The target is a PEP-CTERM sorting domain-containing protein from unclassified Duganella, possibly a single domain of it.

Target sequence: MQSWANLYAGTDGHGLDTRNWMAFKPSAGHIEKATISIFNDGIDTDFNPAAVYSLHAATAVDFGSLGVGPSLGSVTAGEANSLKVRYVDIQLNAFGVAYLNAHQGQQVIFGGVVTGSGHTGLFGGSRGVPEALLTVSAVPEPESYAMLLAGLGLVGWLARRKQRVA

Starting minibinder: GLKFRIVKFDDSVGATEEEIIELARRIVDGFDDYEANEVRKILLKDKDGNEYELILYFVWDDDEDELVVDIYLVKVN

Predicted complex (target, then binder):
Amino acid sequence: MQSWANLYAGTDGHGLDTRNWMAFKPSAGHIEKATISIFNDGIDTDFNPAAVYSLHAATAVDFGSLGVGPSLGSVTAGEANSLKVRYVDIQLNAFGVAYLNAHQGQQVIFGGVVTGSGHTGLFGGSRGVPEALLTVSAVPEPESYAMLLAGLGLVGWLARRKQRVA
Amino acid sequence: GLKFRIVKFDDSVGATEEEIIELARRIVDGFDDYEANEVRKILLKDKDGNEYELILYFVWDDDEDELVVDIYLVKVN
């Protein structure tokens, strides 16, 4: 059973609020950039396009824990619903990238929160496709790059010595 | 649309049954697909700050020969 518990997040504008969550296990070198892509095949035609969906670090899956701390990245409801695409992309900010790097090889949880006036609901369950994706890019470790440059320098220096003798 | 039935309702919630049914309907309207025996669990906070698990259970009603959504609202401690 897939709980899908799921990617719906929203507010009725009158104090009934829902939050979503997603989990990943990053396993890359030093991450420079990251994007979370969330499936959005639902259409809500009665919503506040200025409402904001934001991602937060979470230590547990409960309502309060899913919305603590700074935003790790966000999208407006208007942006999320204006694209008839399978996935809404949210590029993580520096806090989000730091969160991933601090938890390499471990499960990390993101909580999703909608804020704004009026009714807004975002995302929904999907069947047969990944509901959320994490895409990362990493940079070479500085030590590895330095070793490569040192190796090329040594080869060049040795090559010049052989030319002078020959 | 689908028929929604309140099966369990926590009386402490700062919302009416009608408001909970309306929320459930909007959530289900956002799904691209669903079928019998499917369960959806939504983390909810009401206007008074109380926290609940909103459980949507898709069930085939043999008597009415139709798919319905059974709603459970369970307080989270």

All structures and binding outcomes here are computed predictions, not measurements.

Round 1 makes the replacement L43F in the binder's second strand, where leucine rests against target V61 and D62 and shares a backbone hydrogen bond with target R19. Predicted affinity is much lower, and no reliable binding arrangement emerges. A rigid aromatic ring may be too bulky here. The starting design remains the parent, the design each new variant is built from and compared with.

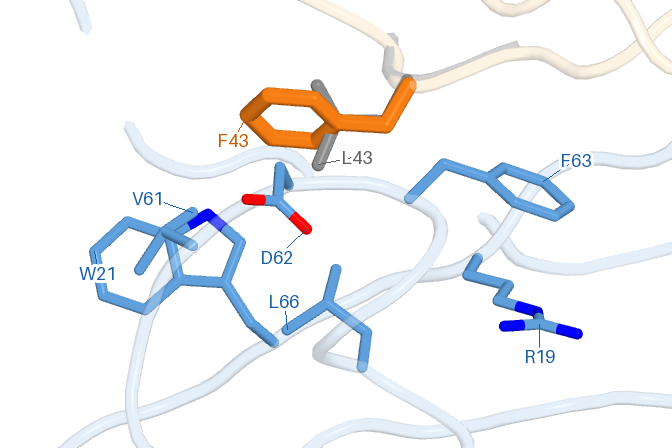
L43F near target R19, V61, D62 and F63, with the old side chain gray, the new one orange and target residues blue. Throughout, dashed lines are the polar contacts of just the one model drawn; a bond that most other predictions lack is treated as absent in the text.

Round 2 tries D46T, at a binder aspartate that only grazes target G15 and L16. The replacement is computed to be strongly unfavorable, leaving the binder's placement uncertain. Such slight contacts do not explain the loss.

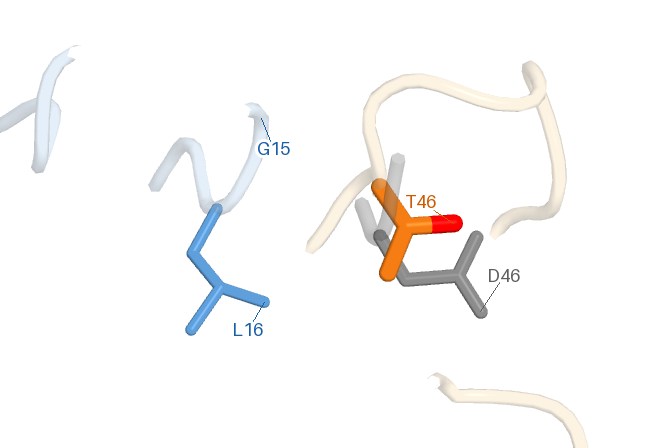
D46T beside target G15 and L16.

In round 3, A15E/K47R alters binder loops: A15 touches target L16, and K47 makes a backbone hydrogen bond to target G15. The pair is predicted to destabilize the complex greatly, and no dependable model results. A charge beside the target's leucine could be costly, but neither replacement is tested alone.

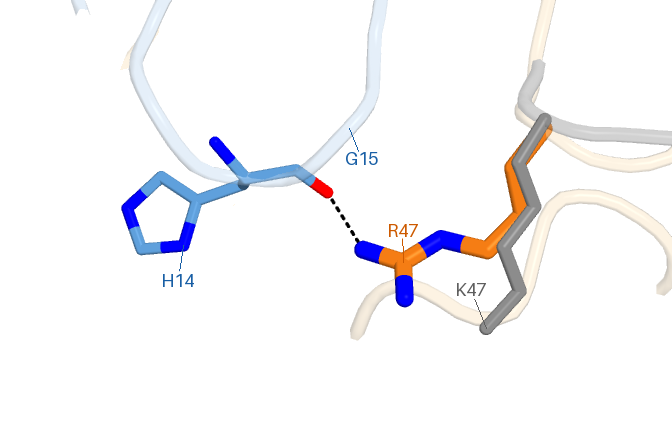
K47R with target H14 and G15.

Round 4 combines E35D/R40L/K45N/E51V. Binder E35 forms a salt bridge with target R127, R40 skims target S3, W4 and N6, and K45 and E51 both lie against target F63. Predicted affinity is far lower, with no well-defined complex. Shorter side chains may fail to reach R127 and F63.

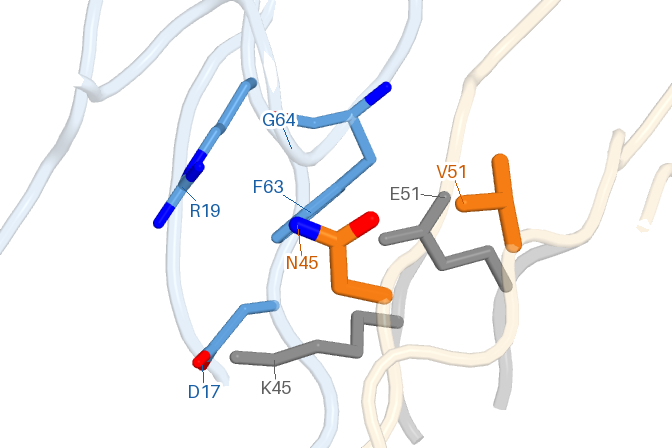
K45N/E51V laid onto the parent's pose, near target D17, R19 and F63.

Round 5 tests V13L/F31M/K41I/K45R. Binder V13 has no lasting target contact, F31 covers target G124 and G125, and the backbones of K41 and K45 are next to target N6 and D17, with K45 also touching F63. The set is computed to be highly unfavorable. Without a trustworthy structure, the cause cannot be located.

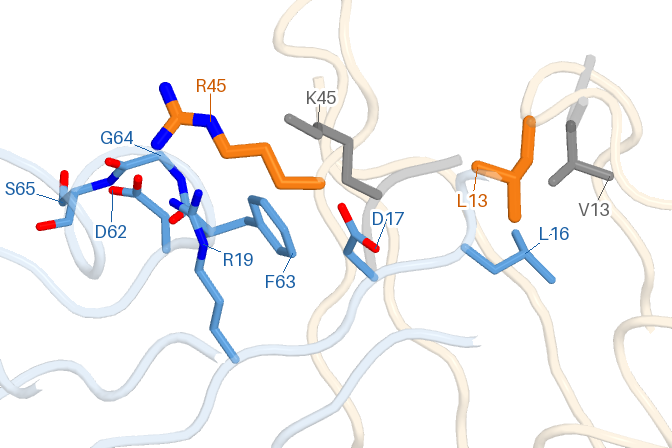
K45R/V13L laid onto the parent's pose, near target L16, D17 and F63.

Round 6 takes K45R alone, at the binder lysine that pairs with the backbone of target D17 and leans on target F63. Predicted affinity is higher, and this variant becomes the parent. Arginine keeps both contacts despite approaching the positive target R19, and binder I20 and L23 now reach target L16 and T18. Its broad, flat end may seat the binder better. The loss in round 5 therefore probably involves the other replacements.

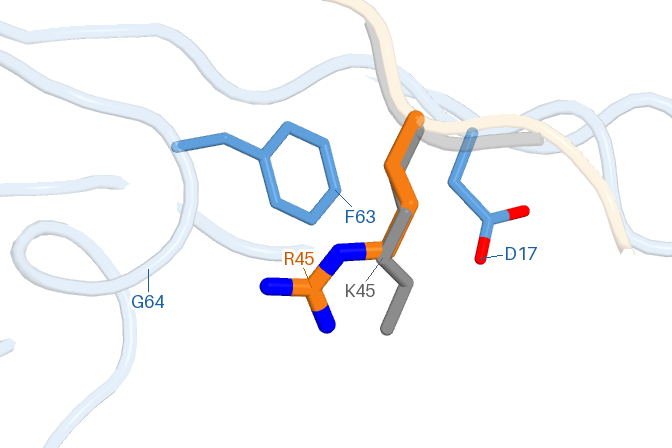
K45R with target D17, F63 and G64.

Round 7 introduces N37R/V39Y/L44W/R45F along the second strand. Binder N37 makes no regular contact, V39 brushes target W4, L44 touches target L16, and R45 meets target D17 and F63. These replacements are predicted to destabilize the complex severely, and the binder finds no clear position. So many aromatic rings may crowd the strand pairing.

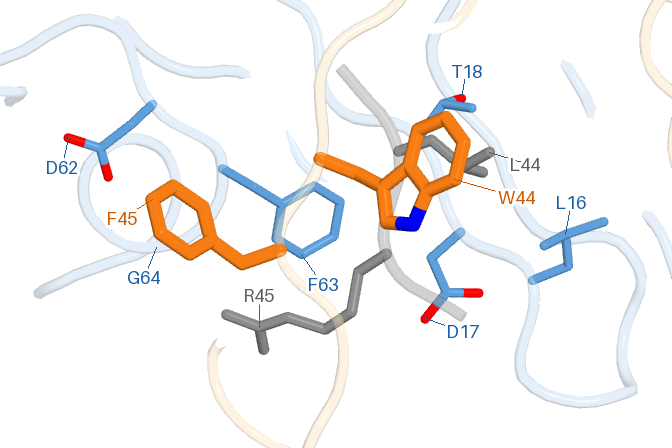
R45F/L44W laid onto the parent's pose, near target L16, D17, T18 and F63.

Round 8 pairs G30N/L43P. Binder G30, in the first helix, lightly touches target G42, G124 and G125, while L43 lies against target V61 and D62. The pair is computed to be favorable and is carried forward. N30 contacts target Y8 and G42 and hydrogen bonds to the backbone of target F123 and G125. P43 retains the backbone bond to target R19 and now meets target F63 and L66. Binder E51 gains a hydrogen bond to target G64, while binder D33 loses its salt bridge to target R127. Asparagine may anchor the target loop, and compact proline may fit where phenylalanine does not, but their contributions cannot be separated.

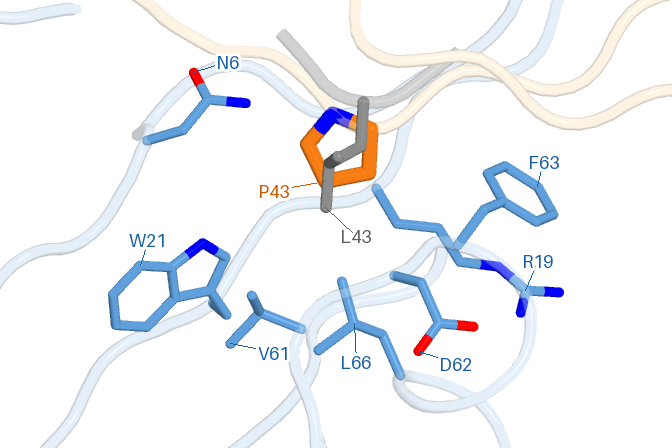
L43P with target R19, V61, D62, F63 and L66.

Round 9 makes V13I, at a binder loop valine with no persistent target contact. Predicted affinity is much lower. Isoleucine reaches target L16, but binder N30 and D32 lose their backbone bonds to target G125. The larger residue may disturb the binder's shape or seating, so an added contact need not be a gain.

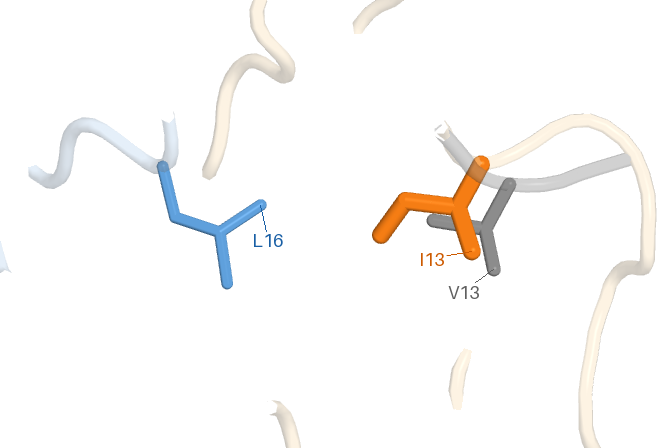
V13I beside target L16.

Round 10 tries N30E/F31Y/E38D/D46Q. Binder N30 bonds to target F123 and G125, F31 rests on target G125, E38 pairs with target R127, and D46 grazes target G15 and L16. The combination is computed to be very unfavorable, and its binding geometry is unresolved. One possible cause is that glutamate lacks asparagine's side-chain hydrogen bond donor.

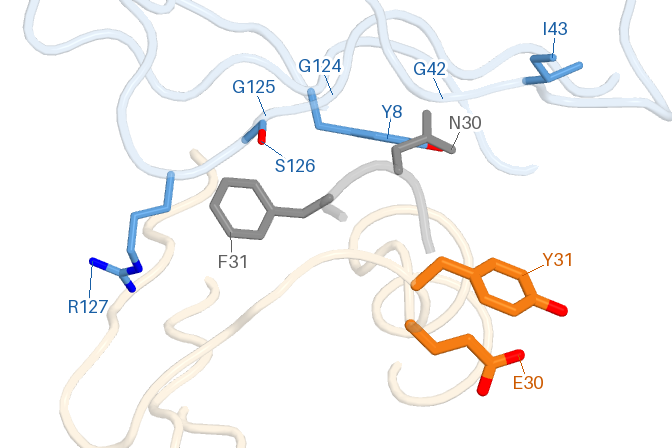
N30E/F31Y laid onto the parent's pose, near target Y8, G42, G124 and G125.

In round 11, the replacements are I20E/L23P/R26T/I42H. Binder I20, L23 and I42 cover target L16 and T18 between them, while R26 engages target D44 and H119. Predicted affinity is far lower, with no credible complex. Polar groups on a nonpolar patch, a proline within the helix and the loss of a salt bridge could each contribute.

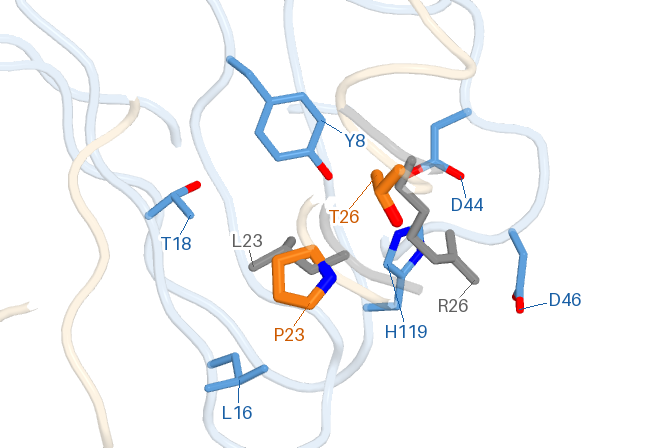
R26T/L23P laid onto the parent's pose, near target L16, T18, D44 and H119.

Round 12 applies D33G/E38D/R40N/L44M. Binder D33 touches target R127, E38 forms a salt bridge with it, R40 has no stable contact, and L44 sits on target L16. The set is predicted to stabilize the complex and becomes the parent. D38 preserves the salt bridge, G33 only skims R127, and N40 brushes target W4, A5 and N6. M44 spans target L16 and T18, so its flexible chain may cover this patch better, though no replacement is isolated.

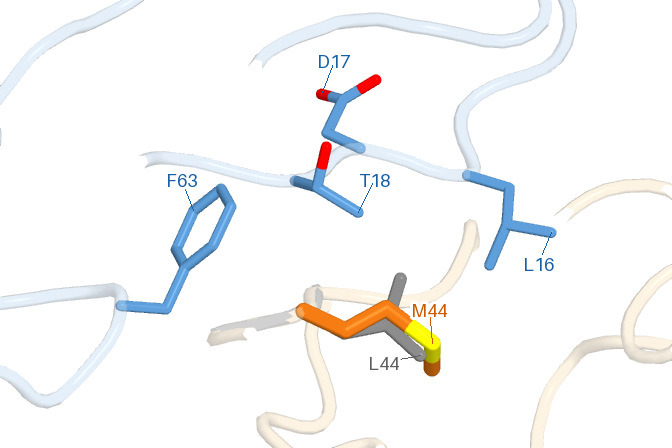
L44M with target L16, D17, T18 and F63.

Round 13 tests E19A/F31I/E35R/E51T. Binder E19 and E51 sit near like charges, target D12 and D62, with E51 also contacting target F63 and G64. Binder F31 touches target G125, and E35 pairs with target R127. Predicted affinity is essentially unchanged, so the parent stays. The acidic repulsions disappear, I31 reaches target W4, and binder N40 bonds to target N6. However, R35 meets the like-charged R127, T51 lacks the G64 bond, and binder R26 loses its salt bridge to target D44. Gains and losses plausibly cancel.

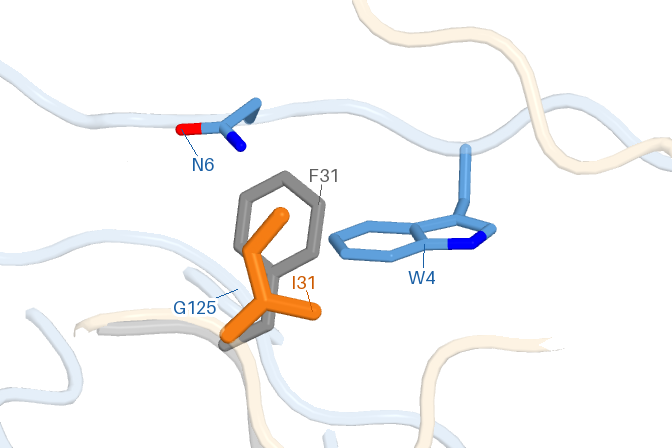
F31I with target W4, N6 and G125.

Round 14 makes E35I, at the binder glutamate that lies along target R127 and pairs with its charge. The replacement is computed to be strongly unfavorable. Isoleucine holds no target contact, and bonds from binder N30, D32 and D38 to target F123, G125 and R127 also vanish. Since arginine is tolerated in round 13, a long polar side chain may matter more here than negative charge itself.

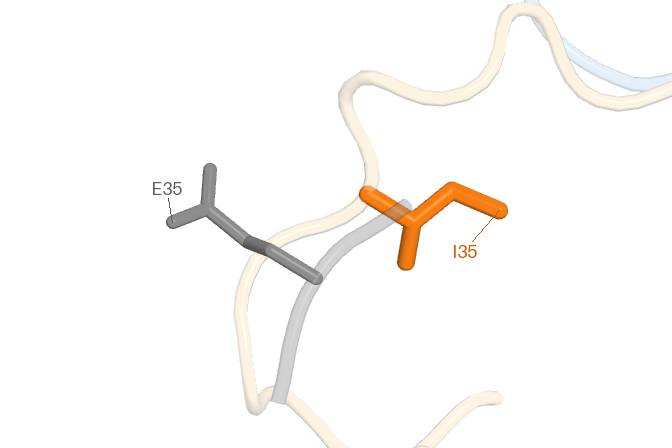
E35I, with the old binder laid onto the new pose and no target residue close enough to draw.

Round 15 returns to V13I in the current parent, where binder V13 still has no regular target contact. Predicted affinity is lower. Isoleucine makes no lasting contact either, so the interface does not explain the result, although it agrees in direction with round 9.

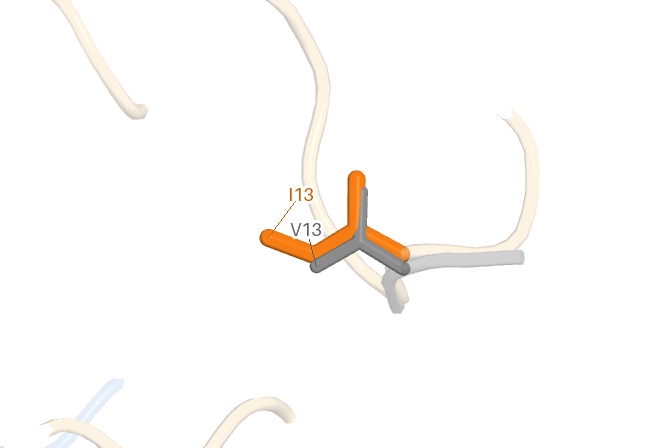
V13I, with no target residue close enough to draw.

Round 16 combines I20L/N30S/N40M/D46H. Binder I20 touches target L16, N30 engages target Y8 and F123, N40 skims target W4 through N6, and D46 grazes target G15 and L16. The set is predicted to destabilize the complex substantially. M40 meets target W4 and N6, H46 meets target L16, and binder V39 gains contacts with target S3 and W4. Yet L20 leaves L16, and S30 keeps only Y8. The lost contacts may outweigh the new ones.

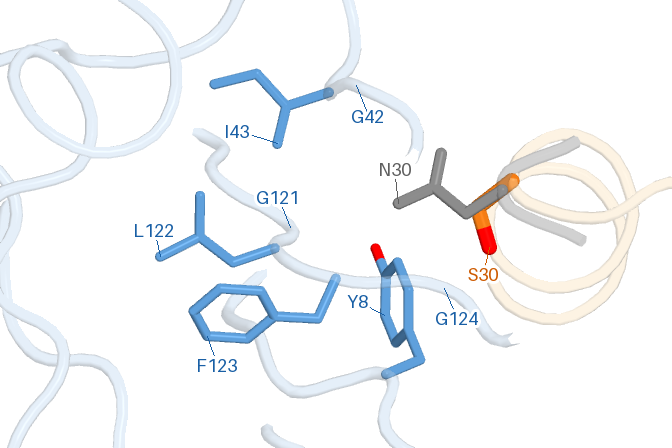
N30S with target Y8, G42, F123 and G124.

The best design comes from round 12 and carries G30N/D33G/E38D/R40N/L43P/L44M/K45R. Its interface is modelled with confidence, and its predicted affinity is much higher than the starting design's.

Final sequence: GLKFRIVKFDDSVGATEEEIIELARRIVDNFDGYEANDVNKIPMRDKDGNEYELILYFVWDDDEDELVVDIYLVKVN

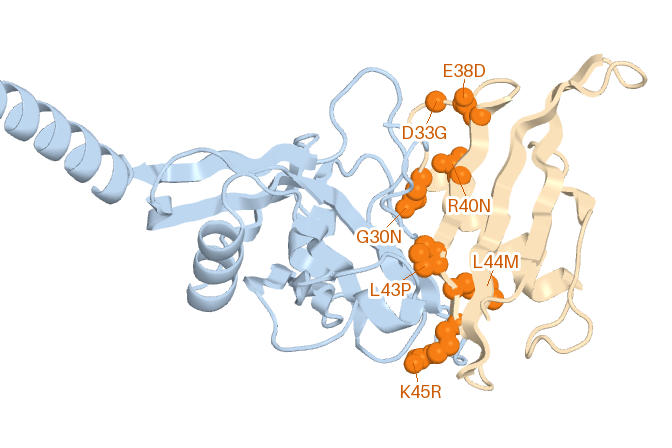
The final complex, with the target pale blue, the binder pale orange and side chains that differ from the start as orange spheres.

For this target, the predictions favor a binder strand that pairs with the backbone of target D17 and R19, with a compact residue at binder 43 and arginine at 45 beside target F63. Nonpolar side chains at binder 20, 23, 42 and 44 cover target L16 and T18. In the binder helix, R26 meets target D44, D46 and H119, and N30 donates a hydrogen bond to the backbone of target F123. Target R127 is served by a long polar residue at binder 35 and an acid at 38. Many of these preferences rest on grouped replacements and are tentative. The clearest things to avoid, each predicted to be unfavorable on its own, are phenylalanine at binder 43, threonine at 46, and isoleucine at 13 or 35.